Mutating an antibody Fv against a HicB-like antitoxin

The target was a HicB-like antitoxin domain-containing protein from the Parcubacteria group. All structures and binding effects here were computed, and none was measured. Numbering runs sequentially along each chain.

Target: MISFPSIKLTVNFIKDRKQVVAYSPALDISTVGKSEKHAKKRFQELVHIFLKDISERNVVAEVLTELGWRKITAPNRKSTWMPPDVHSINLKIPMVA

Starting Fv: VH: QVQLVQSGAEVKKPGSSVKVSCKASGGYLKYLRISWVRQAPGQGLEWMGWIFGFNRMTNYAQKFQGRVIITADESSNTAYMELNSLKSEDTAVYYCAKTRPLSSSDSGSTAGGPLDIWGQGTMVTVSS VL: DIVLTQTPLSLPVSLGDQASISCRSSQSLLHSNGNNYLHWYLQKPGQSPKLLIYKASNRESGVPDRFSGSGSGTDFTLKISRVEAEDLGVYFCSQTISFFTTTFGAGTKLELK

Predicted starting complex, target first:
Amino acid sequence: MISFPSIKLTVNFIKDRKQVVAYSPALDISTVGKSEKHAKKRFQELVHIFLKDISERNVVAEVLTELGWRKITAPNRKSTWMPPDVHSINLKIPMVA
Amino acid sequence: QVQLVQSGAEVKKPGSSVKVSCKASGGYLKYLRISWVRQAPGQGLEWMGWIFGFNRMTNYAQKFQGRVIITADESSNTAYMELNSLKSEDTAVYYCAKTRPLSSSDSGSTAGGPLDIWGQGTMVTVSS
Amino acid sequence: DIVLTQTPLSLPVSLGDQASISCRSSQSLLHSNGNNYLHWYLQKPGQSPKLLIYKASNRESGVPDRFSGSGSGTDFTLKISRVEAEDLGVYFCSQTISFFTTTFGAGTKLELK
Repeated sequence: MISFPSIKLTVNFIKDRKQVVAYSPALDISTVGKSEKHAKKRFQELVHIFLKDISERNVVAEVLTELGWRKITAPNRKSTWMPPDVHSINLKIPMVA
Repeated sequence: QVQLVQSGAEVKKPGSSVKVSCKASGGYLKYLRISWVRQAPGQGLEWMGWIFGFNRMTNYAQKFQGRVIITADESSNTAYMELNSLKSEDTAVYYCAKTRPLSSSDSGSTAGGPLDIWGQGTMVTVSS
Repeated sequence: DIVLTQTPLSLPVSLGDQASISCRSSQSLLHSNGNNYLHWYLQKPGQSPKLLIYKASNRESGVPDRFSGSGSGTDFTLKISRVEAEDLGVYFCSQTISFFTTTFGAGTKLELK
């Protein structure tokens, strides 16, 4: 099981008629909700499921590299993944096999 | 590199439906955003919609809303486009294409990427 | 909806000519991040479209440097410095200023005189 560090990612909220779309440019994933609050909740769930899936399938490097992420060595760990759009970051070392 | 291979040509009668498949190889469809684009004979390209394979979220062009259904199947690594209530003007080559994810220079943007990998196309002919 | 207007619709050339194709957008494709979300595709006879230029001016890998894209906002140009036989086909511009939708220009057919 791979865990990802606590990272701040930009999430855009876009009104579309009676719905709100949540979108992450860094992950190129989106979901929809009835309100911004609902879309945010569904998006947080989606991100966790997405990251869990790519780690369980052992395709983290393949997927994140295509999305423009970079693998770097953190001071107290072997390596971690940096998103393409990093405005600020609290770095934690992921458990990577 | 991802490759997209589409199902074979189809001949359909007006009022029927067609379901075109788009199988991915060299990658996992569930992590791709797949668009469908059609081209009537001698005409230009017309975007129909996209699907994101992971959560199967879709968006359709207004012209096709209510007639098109785009789906994805993880187990077969295949996306599908179904077009209902076919008319003669639906005669076209139907393409699937992969969106290239945007890079770090596109940060904070709600923009999308170009279509970087295309299937070979599927001719659908609608005639009585 | 964002409308892309290509001119000319047909461009007869001799091999070795320069060629210039215009794409005009009904709305600005320039984002506040400085990028223009306008792309160019070439469809050779009997083939699928292929990405040629992305974000107005960036050549796709493997695209010869005789192709160049320019422009910003609503006015964009694709130039071919010396047309070769393999360049013949239909050129489409496309926009993706929003990830929700894509639209295409009507196409410009580059053909021999």

In the starting model, heavy-chain Tyr31 lay against target Phe50, Ile54, Val59 and Val63 and hydrogen-bonded to Asp53. Heavy-chain Phe54 covered neighbouring helical residues, while Lys30, Arg33 and Lys98 formed salt bridges with target Asp53, Asp28 and Glu66, respectively. Heavy-chain Phe52, Met57 and CDR-H3 met the target's strands, as did light-chain Phe99 and Phe100.

1. Following heavy-chain Y31D, the Fv was predicted to bind more weakly. No reliable pose emerged. Aspartate removed the ring from a hydrophobic patch and would have put a negative charge near target Asp53, both plausible costs.

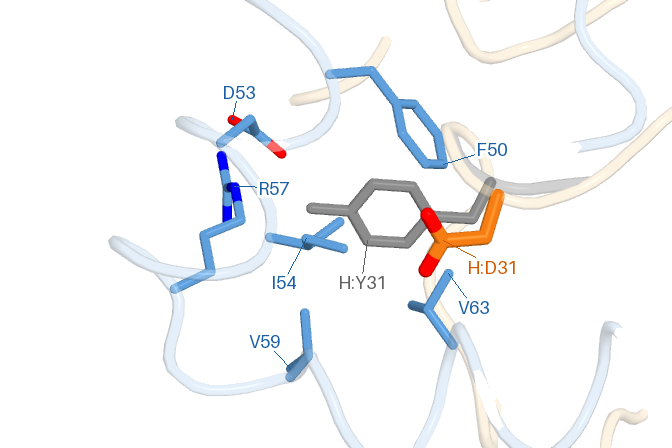
Heavy-chain Y31D overlaid on the earlier pose near target Phe50, Asp53 and Ile54, with the old side chain gray, the new one orange and target residues blue. Here and below, any dashes link polar atoms that lie close in one sampled model; only those that persist from model to model count as bonds in the text.

2. Variant heavy-chain Y31N was likely a looser binder than the baseline. Its placement was also uncertain. Asparagine is neutral and can hydrogen-bond, but was probably too short and polar to replace tyrosine against target Phe50, Ile54, Val59 and Val63.

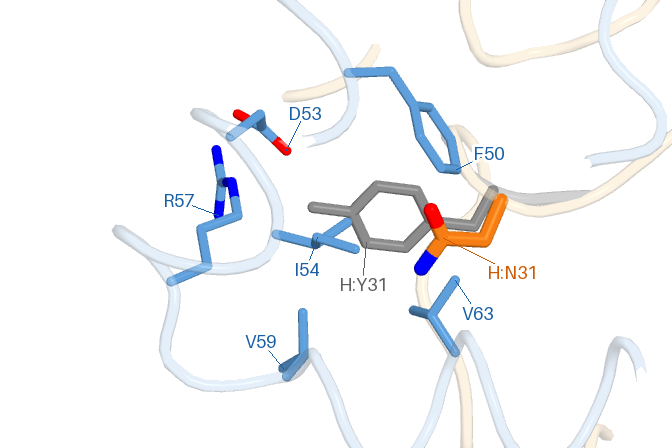
Heavy-chain Y31N overlaid on the earlier pose near target Phe50, Asp53 and Val63.

3. With light-chain F99S, binding was expected to be poorer. Phe99 had rested on target Tyr23 and Ser30, and a small polar serine presumably could not cover that surface, though the variant gave no dependable pose.

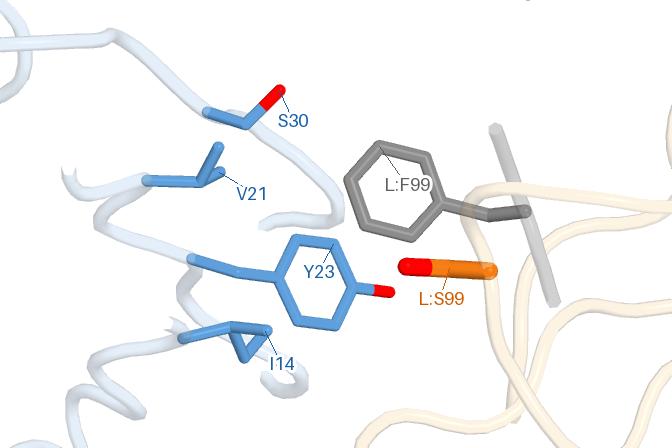
Light-chain F99S with target Ile14, Tyr23 and Ser30.

4. Predicted binding with heavy-chain N55D + S109P + light-chain F99L worsened. Heavy-chain Asn55 had hydrogen-bonded to the target's Ser30 backbone, and the Ser109 backbone to target Asn12. The variant added a charge, constrained CDR-H3 and removed a light-chain ring together. Its pose was unresolved, and no single mutation could be blamed.

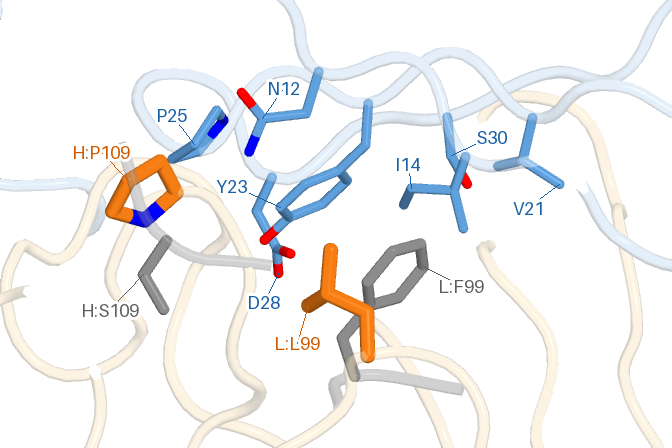
Light-chain F99L and heavy-chain S109P overlaid on the earlier pose near target Asn12, Tyr23 and Ser30.

5. The computed outcome of heavy-chain F54Q was a loss of binding. Phe54 had covered target Leu46, Ile49, Phe50 and Asp53. The variant could not be placed with confidence, but polar, flexible glutamine seemed a poor match for this mostly nonpolar helical face.

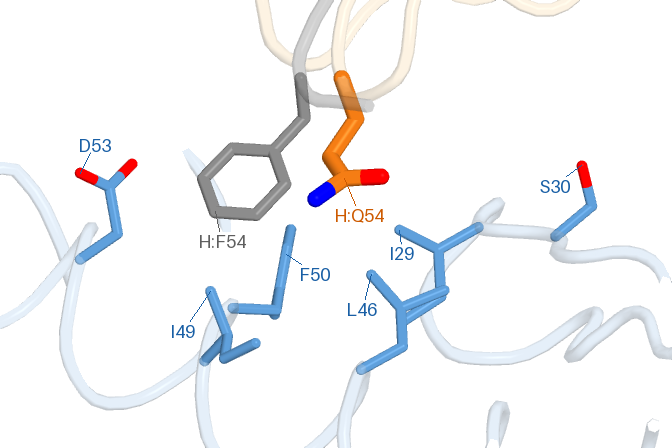
Heavy-chain F54Q with target Leu46, Ile49, Phe50 and Asp53.

6. Following heavy-chain Y31I + S104V + light-chain F99L, modelled binding was weaker. Aliphatic side chains replaced both rings and the serine that had touched target Pro84. Isoleucine could not supply Tyr31's hydrogen bond, but with combined mutations and no trustworthy pose, the cause stayed open. The starting design remained the baseline.

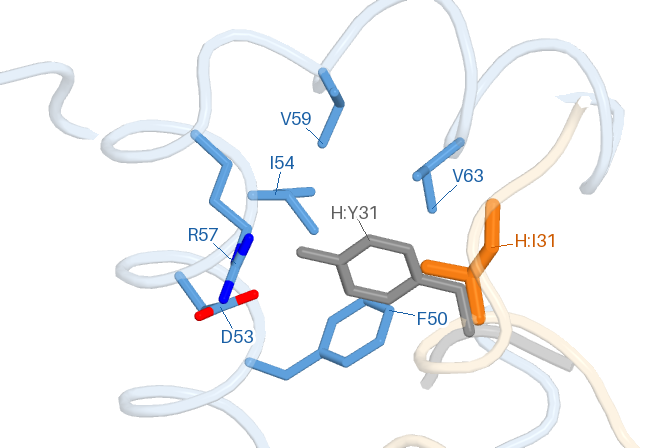
Heavy-chain Y31I overlaid on the earlier pose near target Phe50, Asp53 and Ile54.

7. Variant heavy-chain T110P was predicted to bind more tightly and became the baseline. Proline kept threonine's contacts with target Asn12 and Ile14 and also reached Tyr23. Heavy-chain Phe52 gained contact with target Tyr23 and Ser30, while Ser107 lost its hydrogen bond to target Asp85. The proline ring may have both stiffened CDR-H3 and suited the nonpolar strand residues.

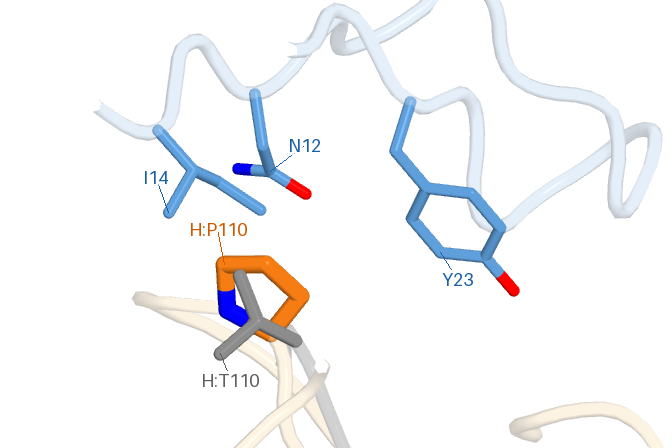
Heavy-chain T110P with target Asn12, Ile14 and Tyr23.

8. With heavy-chain S109P, binding was expected to be better, and the mutation was kept. On this baseline, neither serine nor proline touched the target consistently. Heavy-chain Ser103 gained contact with target Pro84, and Leu102 lost contact with target Tyr23. Direct contacts did not explain the gain, which may have come from loop shape. S109P had also been part of variant 4, but with other mutations and without Pro110.

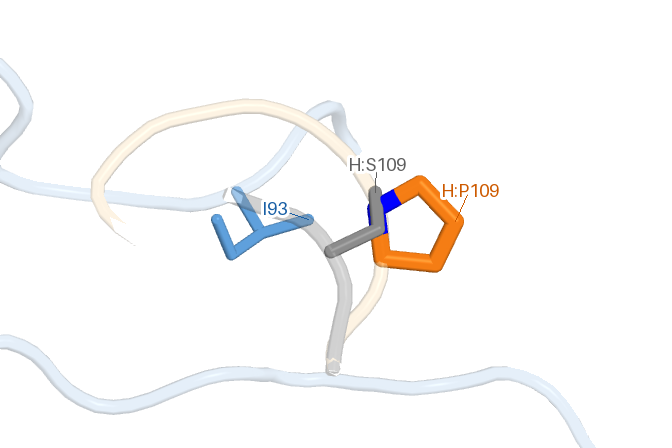
Heavy-chain S109P with target Ile93.

9. Predicted binding with heavy-chain Y31H held about level, and the baseline kept tyrosine. Histidine preserved the hydrogen bond to target Asp53 and the packing against Ile54 and Val63, but gave up Phe50 and Val59. A smaller ring apparently sufficed when it retained the polar contact.

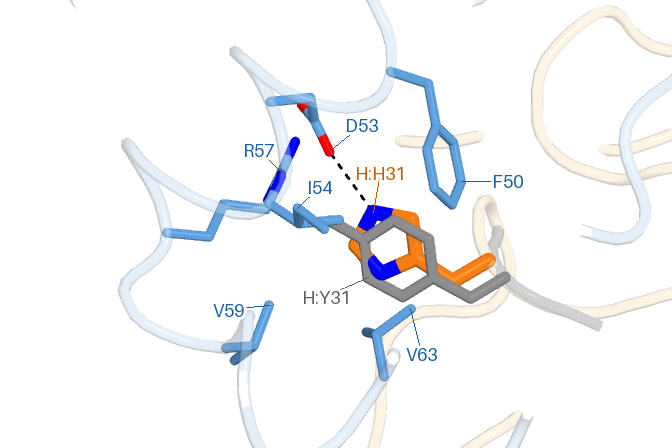
Heavy-chain Y31H with target Asp53, Ile54 and Val63.

10. The computed outcome of heavy-chain Y31F was a large loss. Phenylalanine still lay against target Phe50, Ile54, Val59 and Val63, and also touched Arg57, but had no hydroxyl to bond with Asp53. Set beside histidine, this suggested that the hydrogen bond mattered more than complete coverage of the patch. The mutation was dropped.

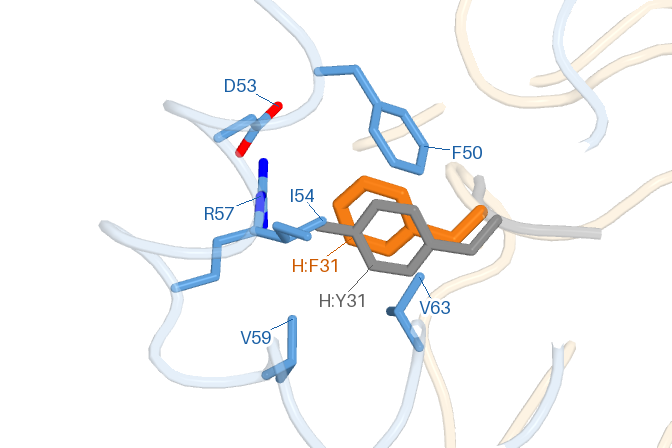
Heavy-chain Y31F with target Phe50, Asp53, Ile54 and Arg57.

11. Following heavy-chain G53A + S104E + light-chain T101P, the Fv was predicted to bind more strongly, and all three were carried forward. Heavy-chain 53 and light-chain 101 had no stable target contact before or after, and heavy-chain 104 only grazed target Asp85. Elsewhere, heavy-chain Asn55 gained contact with target Leu46 and Pro110 lost target Tyr23. Alanine and proline might have steadied their loops, but the contacts neither explained the gain nor singled out a mutation.

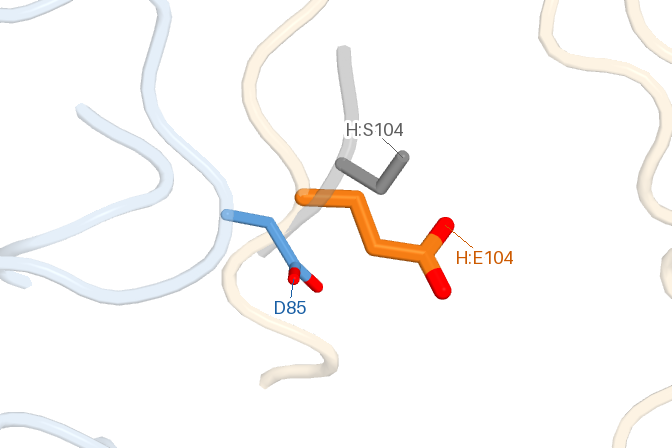
Heavy-chain S104E with target Asp85.

12. Variant heavy-chain Y31K was likely a far looser binder than the baseline. No credible pose was found. Lysine could in principle pair with target Asp53, but it lacked a flat ring for the hydrophobic patch and would have brought positive charge near target Arg57.

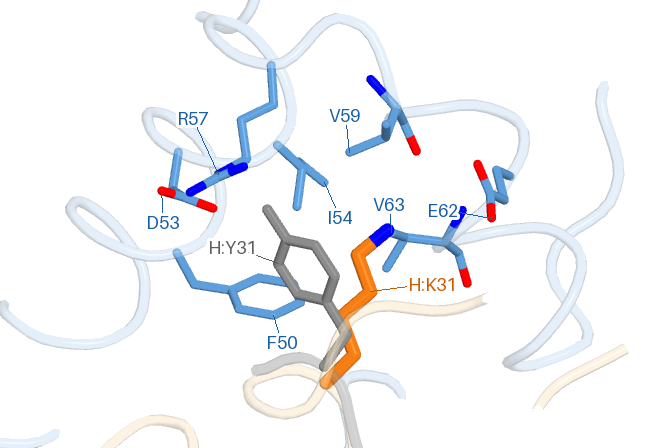
Heavy-chain Y31K overlaid on the earlier pose near target Asp53, Arg57 and Glu62.

13. With heavy-chain Y31V, binding was expected to be much poorer. Valine reached only target Phe50 and Val63 and made no hydrogen bond to Asp53. The pose shifted, and heavy-chain Arg33 and Phe52 both lost their hold on target Tyr23. Tyr31 thus seemed to help position the wider interface, and it stayed.

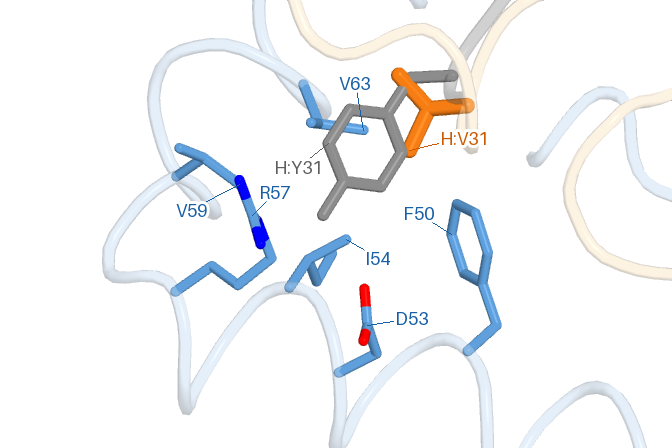
Heavy-chain Y31V with target Phe50, Asp53 and Val63.

14. Predicted binding with heavy-chain P101Y worsened, so proline was retained. Tyrosine kept the contact with target Asp28, added Leu67 and hydrogen-bonded to the Pro25 backbone. Heavy-chain Asn59, Tyr60 and Gln65 also formed new bonds around target Asp16 and Arg17. However, heavy-chain Arg33 lost its hydrogen bond to target Tyr23, and Phe52 came away from Tyr23 and Asp28. The larger side chain may have disturbed contacts worth more than those it added.

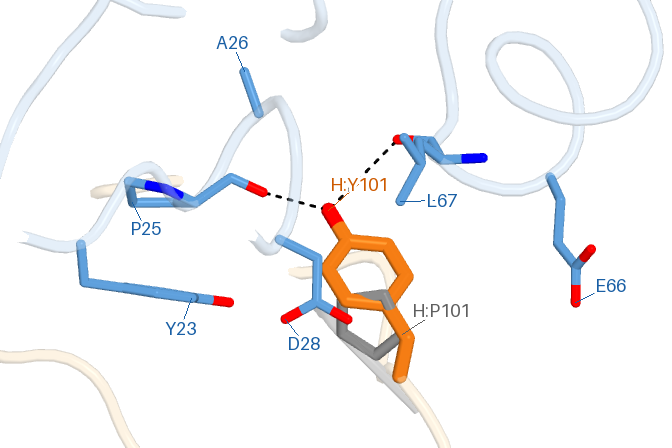
Heavy-chain P101Y with target Tyr23, Pro25, Asp28 and Leu67.

15. The computed outcome of heavy-chain Y28E + E104S + P114V was an improvement, and this variant became the baseline. Tyr28 had only brushed target Arg57 and Val59, whereas Glu28 formed a salt bridge with Arg57. The restored Ser104 lightly touched target Pro25 and Asp85, and position 114 still had no lasting target contact. The salt bridge was the most visible explanation, but it was not tested alone.

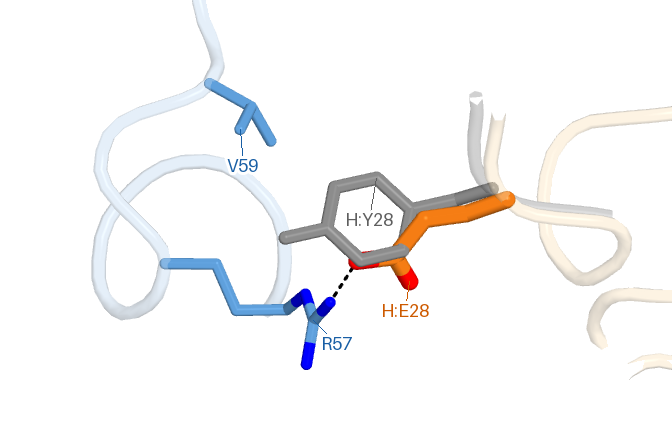
Heavy-chain Y28E with target Arg57 and Val59.

16. Following heavy-chain S105G, the Fv was predicted to bind about as strongly as before, and the baseline kept serine. Glycine preserved the backbone hydrogen bond to target Thr10, but lost the packing there and the bond to the Asp85 backbone. Heavy-chain Pro110 regained target Tyr23. The serine side chain appeared dispensable.

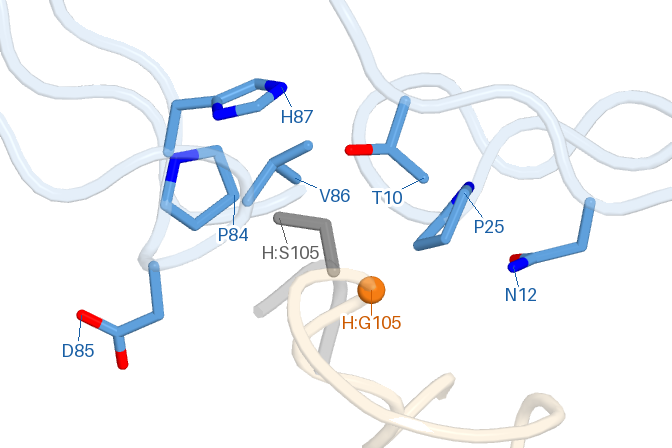
Heavy-chain S105G with target Thr10 and Asp85.

The best design was variant 15, predicted to bind far better than the start, with a confidently modelled interface. It carried heavy-chain Y28E + G53A + S109P + T110P + P114V and light-chain T101P.

Final Fv: VH: QVQLVQSGAEVKKPGSSVKVSCKASGGELKYLRISWVRQAPGQGLEWMGWIFAFNRMTNYAQKFQGRVIITADESSNTAYMELNSLKSEDTAVYYCAKTRPLSSSDSGPPAGGVLDIWGQGTMVTVSS VL: DIVLTQTPLSLPVSLGDQASISCRSSQSLLHSNGNNYLHWYLQKPGQSPKLLIYKASNRESGVPDRFSGSGSGTDFTLKISRVEAEDLGVYFCSQTISFFPTTFGAGTKLELK

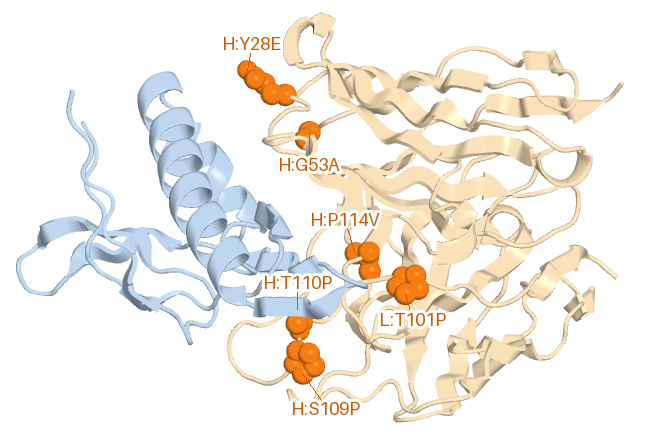
The final complex, with the target pale blue, the binder pale orange and side chains that differ from the start as orange spheres.

For this target, the predictions favored a ring that can also hydrogen-bond to target Asp53 at heavy-chain 31, meaning tyrosine or histidine. They favored keeping phenylalanine at heavy-chain 54 against target Leu46, Ile49 and Phe50, and at light-chain 99 against target Tyr23. Proline suited heavy-chain 110, over target Asn12 and Ile14, and then 109 beside it. Glutamate at heavy-chain 28 complemented target Arg57, although its support came only from a combined variant. The predictions disfavored short, charged or purely hydrophobic residues at heavy-chain 31, polar replacements for those two phenylalanines, and a bulky tyrosine at heavy-chain 101. Both modelled variants that separated heavy-chain Arg33 and Phe52 from target Tyr23 fared worse, which argued for preserving those contacts.